The target is a PDZ domain-containing protein from Trichonephila inaurata madagascariensis.

Target sequence: MAFQRPFLISLKRSDSSNRWGFGINGGKDYGEPIRVQSVIDDSLAEKSGLREGDEIIQVGRVNVQDLNLGQVHELLARCGNKIEMFIVR

Starting nanobody, numbered sequentially along the chain: QVQLVESGGGLVQAGGSLRLSCAASGRTSSLGAMGWFRQAPGKEREFVAAISRSGGSTYYADSVKGRFTISRDNAKNTVYLQMNSLKPEDTAVYYCAAVENDTGERTIWVDYDYWGQGTQVTVSS

Predicted starting complex, target first:
Amino acid sequence: MAFQRPFLISLKRSDSSNRWGFGINGGKDYGEPIRVQSVIDDSLAEKSGLREGDEIIQVGRVNVQDLNLGQVHELLARCGNKIEMFIVR
Amino acid sequence: QVQLVESGGGLVQAGGSLRLSCAASGRTSSLGAMGWFRQAPGKEREFVAAISRSGGSTYYADSVKGRFTISRDNAKNTVYLQMNSLKPEDTAVYYCAAVENDTGERTIWVDYDYWGQGTQVTVSS
């Protein structure tokens, strides 16, 4: 394992009308780790500490390192109003 | 404010093809990435395909890769989903979605600013 210690980022919102404001890319189907590709300035994601370039290794209790982009996107979409992620920076 | 309207859905036999359209209207000059999602009865909405603002980057769910093609015509503010080799499991309401003020050319957004009302696609065996 070549990365530093992973750490937890928690996103929380009151309802889905408050957009998270981040997007991803990568996945096993593209031969790359899942990474935070974009974070909108002043978004809930940015305020919660998420940064562009962060590698996502786990969402909730699910390790995502062997998942495809679409699978990780679906997993994030199903988290509702609370997303817990383990990140490598 | 932007409105998205899907069209082109319908009933088709397995193996057939359909082309969905999503027309954007209103303040469309700030629209960025667009995508298609679908929701089958009793299931959660799932990602189908996404396309960057320029049209230069496209992304597909594994279940549709090689069969579906997303494209866009920025002069018409319209995104398309060409669906070939349709299967009964493709049966769903298909939704168009868009992000405002997009700077992420290679980004699959976790959530979107605008959504259409959906168009039904039914694939019979």
């Amino acid at each position: 394992m070549a990365f530093q210690r992973p750490f937890l980022i928690s996103l929380k919102r009151s309802d889905s009308s408050n957009r998270w404001g981040f997007g991803i890319n990568g996945g096993k189907d593209y031969g790359e780790p899942i990474r935070v590709q974009s974070v909108i300035d002043d978004s809930l994601a940015e305020k919660s500490g998420l940064r562009e370039g962060d590698e996502i290794i786990q969402v909730g209790r699910v390790n995502v390192q062997d998942l495809n982009l679409g699978q990780v996107h679906e997993l994030l979409a199903r988290c509702g109003n609370k997303i817990e992620m383990f990140i490598v920076r | 404010q932007v409105q998205l309207v899907e069209s082109g859905g319908g009933l088709v036999q397995a193996g057939g093809s359909l082309r969905l359209s999503c027309a954007a209207s209103g303040r469309t000059s700030s629209l960025g990435a667009m995508g298609w999602f679908r929701q089958a009865p009793g299931k959660e909405r799932e990602f189908v395909a996404a396309i960057s603002r320029s049209g230069g980057s496209t992304y597909y769910a594994d279940s549709v890769k090689g069969r579906f093609t997303i494209s866009r015509d920025n002069a018409k503010n319209t995104v398309y989903l060409q669906m070939n080799s349709l299967k009964p499991e493709d049966t769903a309401v298909y939704y168009c979605a868009a992000v405002e003020n997009d700077t992420g050319e290679r980004t699959i957004w976790v959530d979107y600013d605008y959504w259409g009302q959906g168009t039904q696609v039914t694939v019979s065996s």

All structures and binding outcomes here are computed predictions, with no affinity measurements behind them.

## Variant 1: V99T

V99T, in the binder's CDR3, left predicted binding essentially unchanged. Valine rested against R19 in a target loop, and the similarly sized threonine did the same. Binder D102 gained a salt bridge to R19 without any clear benefit, and the starting design remained the best so far.

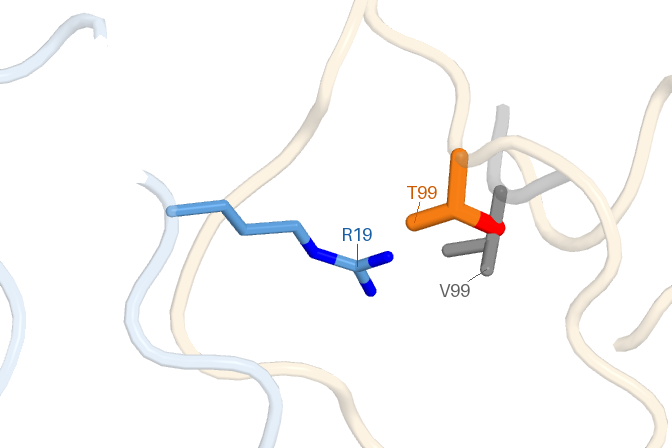
V99T beside target R19, with the old side chain in gray, the new one in orange and the target's residues in blue. In every panel, a dashed line is a polar contact in that particular model; a bond that most other predictions lack is treated as absent in the text.

## Variant 2: D111I

The CDR3 edit D111I gave a far poorer predicted binder. The aspartate had formed salt bridges with target R13 and R19, along with hydrogen bonds to R19 and the W20 backbone. With isoleucine, the binder could not be placed reliably on the target. A hydrocarbon side chain can neither pair with arginine nor accept a hydrogen bond, which probably explains the loss.

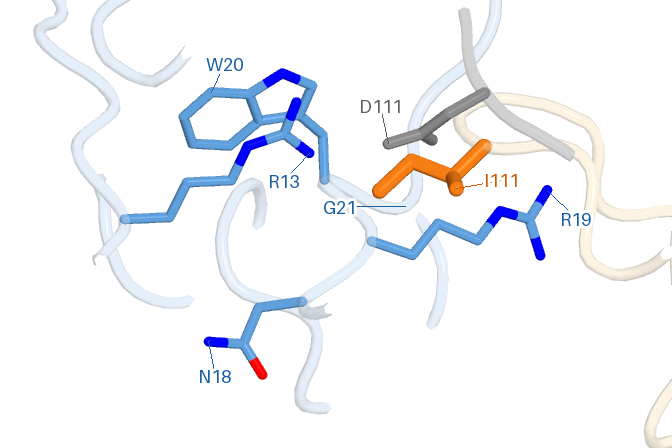
D111I laid onto the earlier design's pose, with target R13, N18, R19, W20 and G21.

## Variant 3: T107F

With T107F in CDR3, the modelled interface deteriorated. Threonine lay against the target's strand residues G23, Q37 and S38 and hydrogen-bonded to S38. Phenylalanine kept the packing and reached target N25, but had no hydroxyl for the bond. Binder Y59 also lost its hold on N25, and binder I108 its packing against target I24, suggesting that the ring crowded its neighbours.

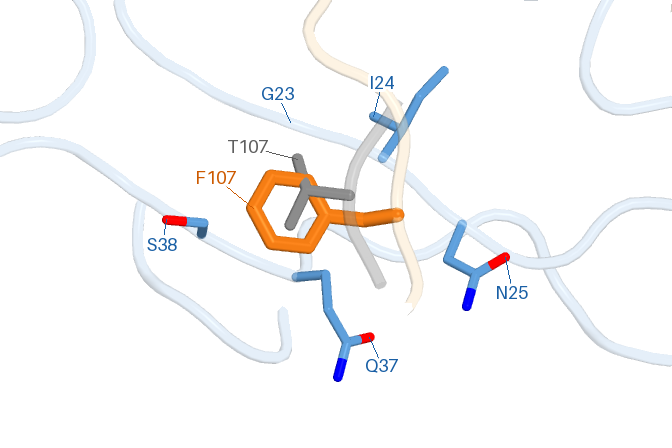
T107F among target G23, I24, N25, Q37 and S38.

## Variant 4: W109E/D111E

W109E/D111E, both in CDR3, sharply reduced predicted binding, and no dependable pose emerged. Tryptophan had covered target G21, F22, G23, S38 and I40, an uncharged patch that seems a poor home for glutamate. At binder position 111, glutamate kept the charge but added a carbon to its reach. Either edit, or both, could be responsible.

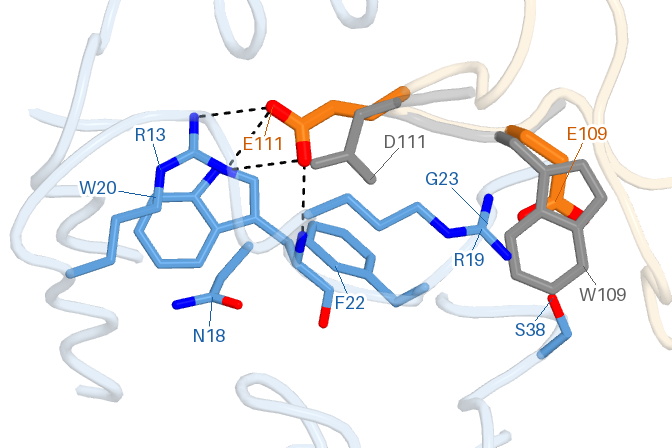
W109E/D111E with target R13, N18, R19, W20, F22, G23 and S38.

## Variant 5: Y112S

Y112S made the nanobody a poorer predicted binder. This CDR3 tyrosine only grazed target R19, and serine made no lasting contact. Further along the loop, binder T107 lost its packing against target S38, and I108 against target I24. The ring may therefore help hold CDR3 in shape.

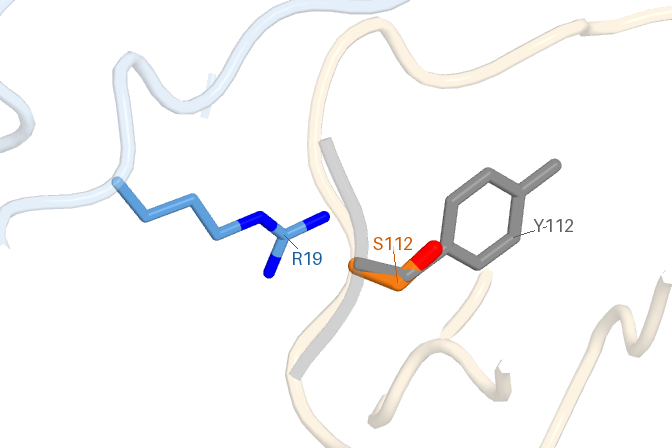
Y112S near target R19.

## Variant 6: D111Y

Predicted binding fell steeply with D111Y, leaving the binder without a well-defined position. Tyrosine can form hydrogen bonds, but it is neutral and much bulkier than aspartate. It probably could not reproduce the compact, charged link to the target loop carrying R13, R19 and W20.

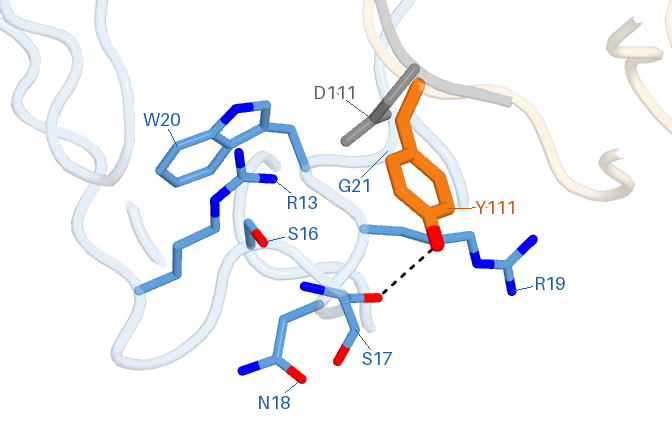
D111Y with target R13, S16, S17, N18, R19, W20 and G21.

## Variant 7: Y59G

Y59G, in CDR2, improved the modelled interface. Tyrosine had hydrogen-bonded to target N25 and leaned on Y30 and L69, whereas glycine only brushed G70. Binder S57 took over the bond to N25, and framework F47 gained contacts with G70 and E74 on a target helix. Binder F37 lost contact with target H73, and binder E44 lost its salt bridge to target R78.

Removing the ring apparently let the nanobody settle differently, in a way that outweighed those losses. This became the best design so far.

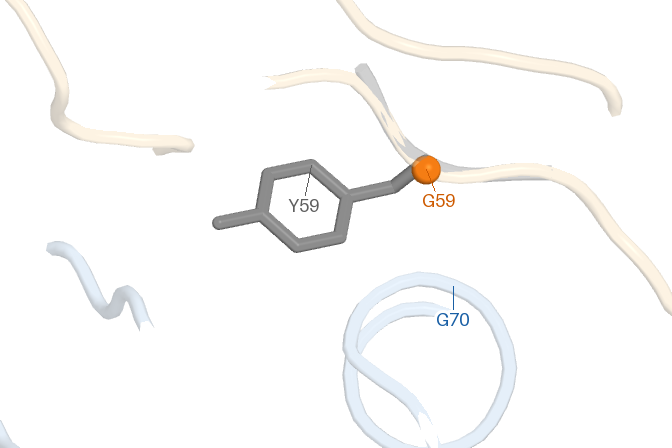
Y59G near target G70, with the old binder laid onto the new pose.

## Variant 8: Y112S

Repeated on the design carrying Y59G, Y112S greatly reduced predicted binding. Here the tyrosine had been hydrogen-bonded to H73 on the target helix, and with serine no reliable complex was modelled. Serine is probably too short to reach H73, and it would also lack any support the ring gives CDR3.

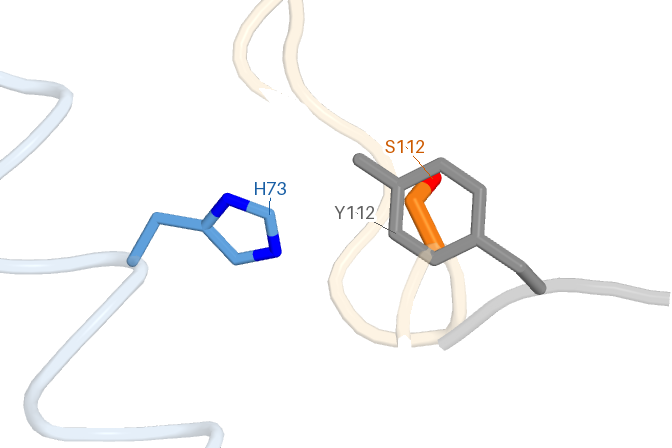
Y112S near target H73.

## Variant 9: T107L/D111L

T107L/D111L was a much poorer predicted binder, with no settled pose. The two leucines removed the binder's threonine hydroxyl that bonded to target S38 and the carboxylate that paired with target R13 and R19. Both losses could matter, although the earlier single edits at position 111 suggest that losing the aspartate would be enough.

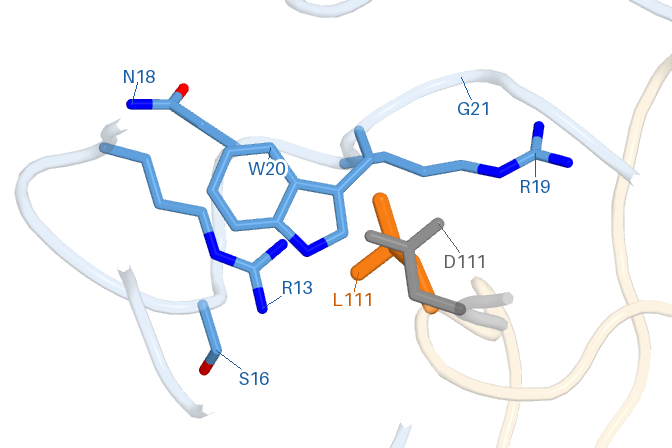
D111L laid onto the earlier design's pose, with target R13, S16, N18, R19, W20 and G21.

## Variant 10: S57K

The CDR2 edit S57K made little difference to predicted binding. Lysine preserved serine's hydrogen bond to target N25, and its longer chain added packing against N25 and Y30. Meanwhile, binder K65 lost its salt bridge to target D29. Gain and loss may have cancelled, and the edit was not kept.

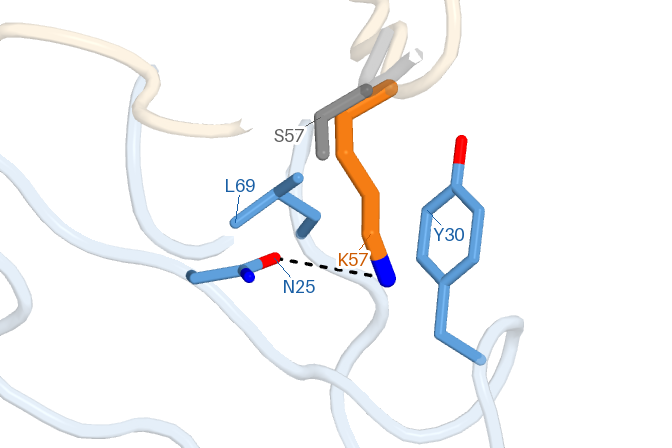
S57K with target N25, Y30 and L69.

## Variant 11: E100I/G104L

With E100I/G104L in CDR3, the modelled interface was neither better nor worse. Binder position 100 lost its backbone hydrogen bond to target R19, while leucine at 104 lay against target Q37 and S38, where glycine had hardly reached S38. Binder T107 lost its bond to S38, and W109 its contact with R19. The new packing seems only to have replaced other contacts, and neither edit was carried forward.

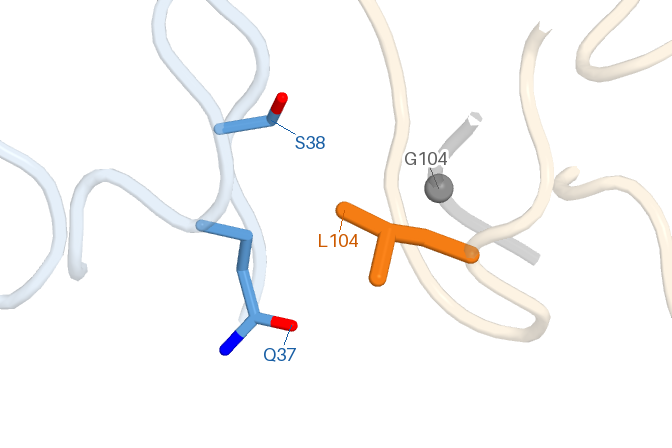
G104L beside target Q37 and S38.

## Variant 12: A50P

Predicted binding stayed about level after A50P in CDR2. Proline pressed against target H73, which alanine had only skimmed, and binder T107 regained packing with target S38. In exchange, binder Y112 lost its hydrogen bond to H73, and W109 and V110 lost contacts with target R19 and W20, respectively. The Y59G design remained the best so far.

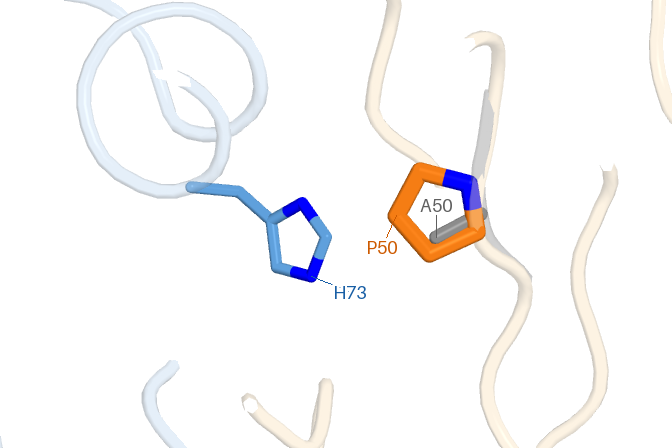
A50P beside target H73.

## Variant 13: G32Y/I108L

G32Y/I108L produced a better predicted binder. Position 32, in CDR1, had no sustained target contact as either glycine or tyrosine. In CDR3, leucine kept isoleucine's backbone pairing with target I24 and its packing against L69 and H73. Elsewhere, binder F47 lost contact with target G70, and binder T58 and Y112 lost hydrogen bonds to target Y30 and H73, respectively.

These contacts do not explain the gain, and neither edit can be credited alone. Both joined Y59G in the best design so far.

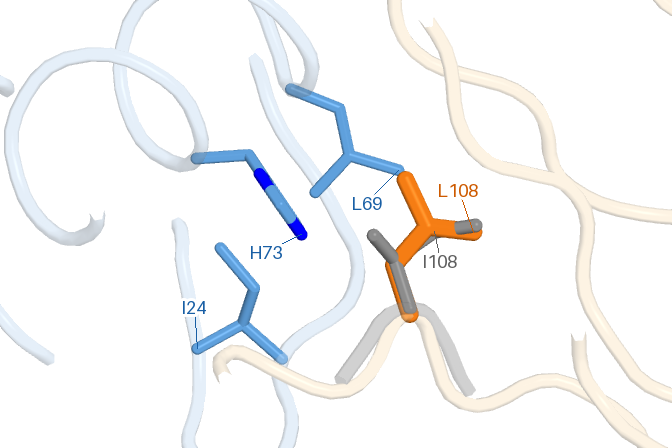
I108L with target I24, L69 and H73.

## Variant 14: D111L

On its own, D111L made the modelled interface deteriorate severely, and the binder's placement became uncertain. Leucine is close to aspartate in shape, but it cannot make the salt bridges to target R13 and R19 or accept a hydrogen bond from the W20 backbone. This points to the carboxylate as what the site needs.

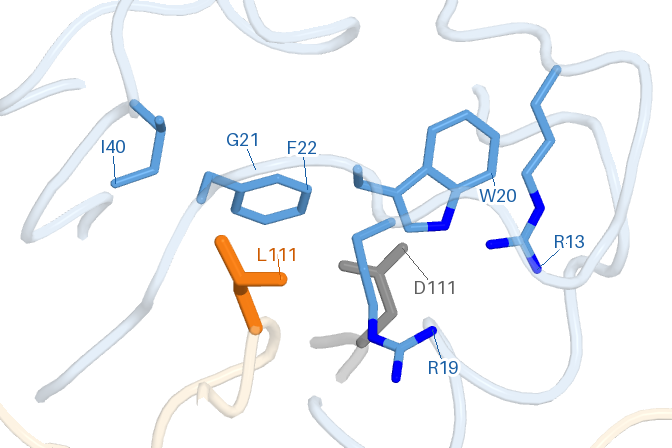
D111L with target R13, R19, W20, G21, F22 and I40.

## Variant 15: Y112D

Y112D cut predicted binding heavily and yielded no trustworthy pose. In the best design so far, this tyrosine made only a glancing contact with target H73, so lost contacts say little about the result. As with serine, removing the ring may have unsettled CDR3. Aspartate also put a further negative charge between binder D111 and D113.

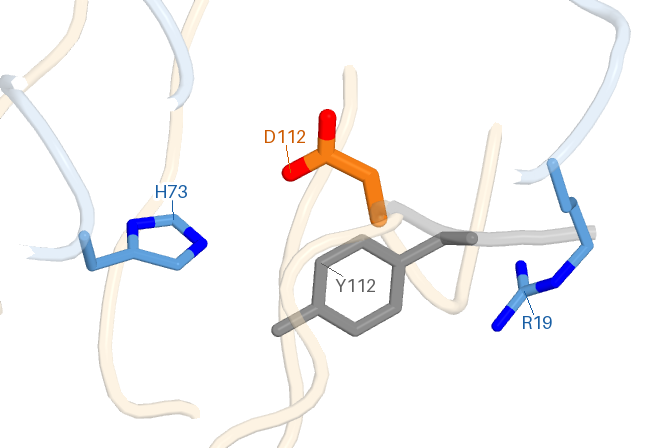
Y112D near target R19 and H73.

## Variant 16: E100Y/Y112D

E100Y/Y112D was a far poorer predicted binder, again without a convincing pose. Binder E100 had been only lightly in touch with target R19, and Y112 with target H73. Since Y112D alone had a similar effect, this variant reveals only that tyrosine at position 100 did not compensate.

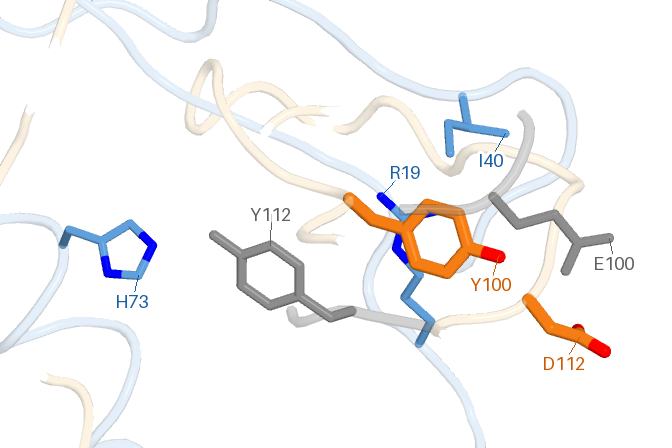
E100Y/Y112D laid onto the earlier design's pose, with target R19, I40 and H73.

## Variant 17: A33S

A33S, in CDR1, improved predicted binding. Neither alanine nor serine kept up any contact with the target, but CDR3's contacts shifted. Binder D111 gained a hydrogen bond to the target's G21 backbone while giving up its salt bridge to R19, and binder Y112 both packed against and hydrogen-bonded to target H73. Binder V99 and V110 lost contacts with target R19 and L76, respectively.

The effect was presumably indirect, perhaps through the seating of CDR3. A33S was added to the best design so far.

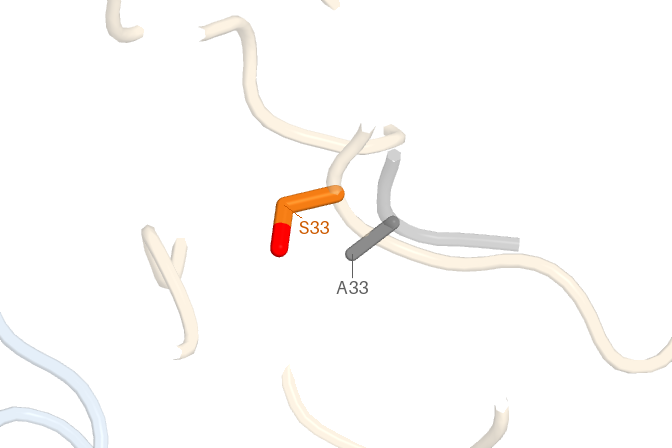
A33S, with no target residue close enough to be drawn.

## Variant 18: G59M/W109S

With G59M/W109S, predicted binding was greatly reduced and the complex could not be modelled with confidence. Methionine restored bulk in CDR2, where glycine sat just within reach of target G70. Serine removed the CDR3 ring that covered target F22, S38 and I40. Both edits are plausible causes, and this variant cannot separate them.

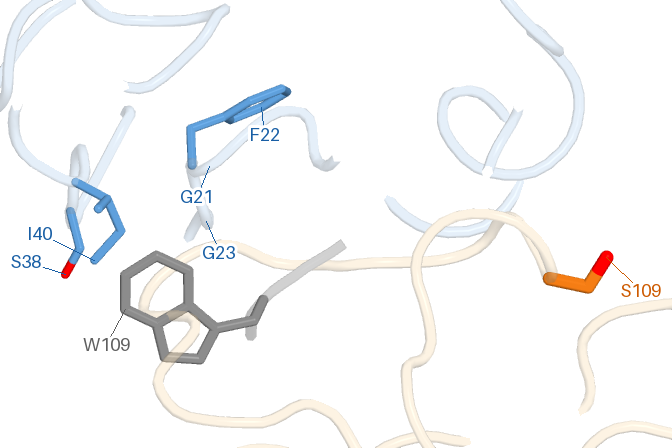
W109S laid onto the earlier design's pose, with target G21, F22, G23, S38 and I40.

## What this target wants

The best design overall was variant 17, carrying G32Y/A33S/Y59G/I108L. It was a far better predicted binder than the starting nanobody, with a confidently modelled interface.

Final sequence: QVQLVESGGGLVQAGGSLRLSCAASGRTSSLYSMGWFRQAPGKEREFVAAISRSGGSTGYADSVKGRFTISRDNAKNTVYLQMNSLKPEDTAVYYCAAVENDTGERTLWVDYDYWGQGTQVTVSS

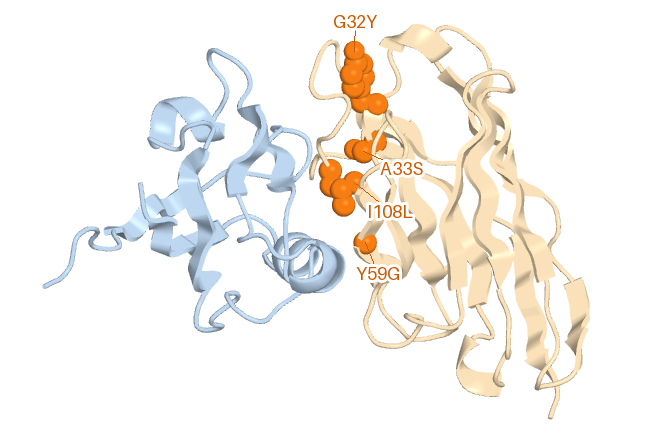
The whole final complex, with the target in pale blue, the binder in pale orange and the side chains that differ from the start as orange spheres.

The predictions favor a CDR3 that runs along the target's F22 to N25 strand, held by backbone hydrogen bonds from binder R106, L108 and V110. At 107 they favor a small side chain that can hydrogen-bond to target S38, and at 108 an aliphatic one against target L69 and H73. Tryptophan at 109 covers target F22, S38 and I40 and seems worth keeping, although it was only ever replaced alongside another edit.

The clearest preferences are at binder positions 111 and 112. Aspartate at 111 pairs with target R13 and bonds to the W20 and G21 backbone, while binder D113 pairs with target R19. Tyrosine at 112 was favored over serine and aspartate even when it made little direct contact.

Outside CDR3, the predictions favor glycine over tyrosine at binder position 59, with S57 bonding to target N25 and F47 lying against the target helix. Serine at 33 also helped from outside the interface.

The edits to avoid, on these predictions, are hydrophobic or aromatic residues at 111, small polar ones at 112 and a bulky ring at 107. Extra packing from binder positions 50, 57 and 104 came with losses elsewhere and brought no clear gain in predicted binding.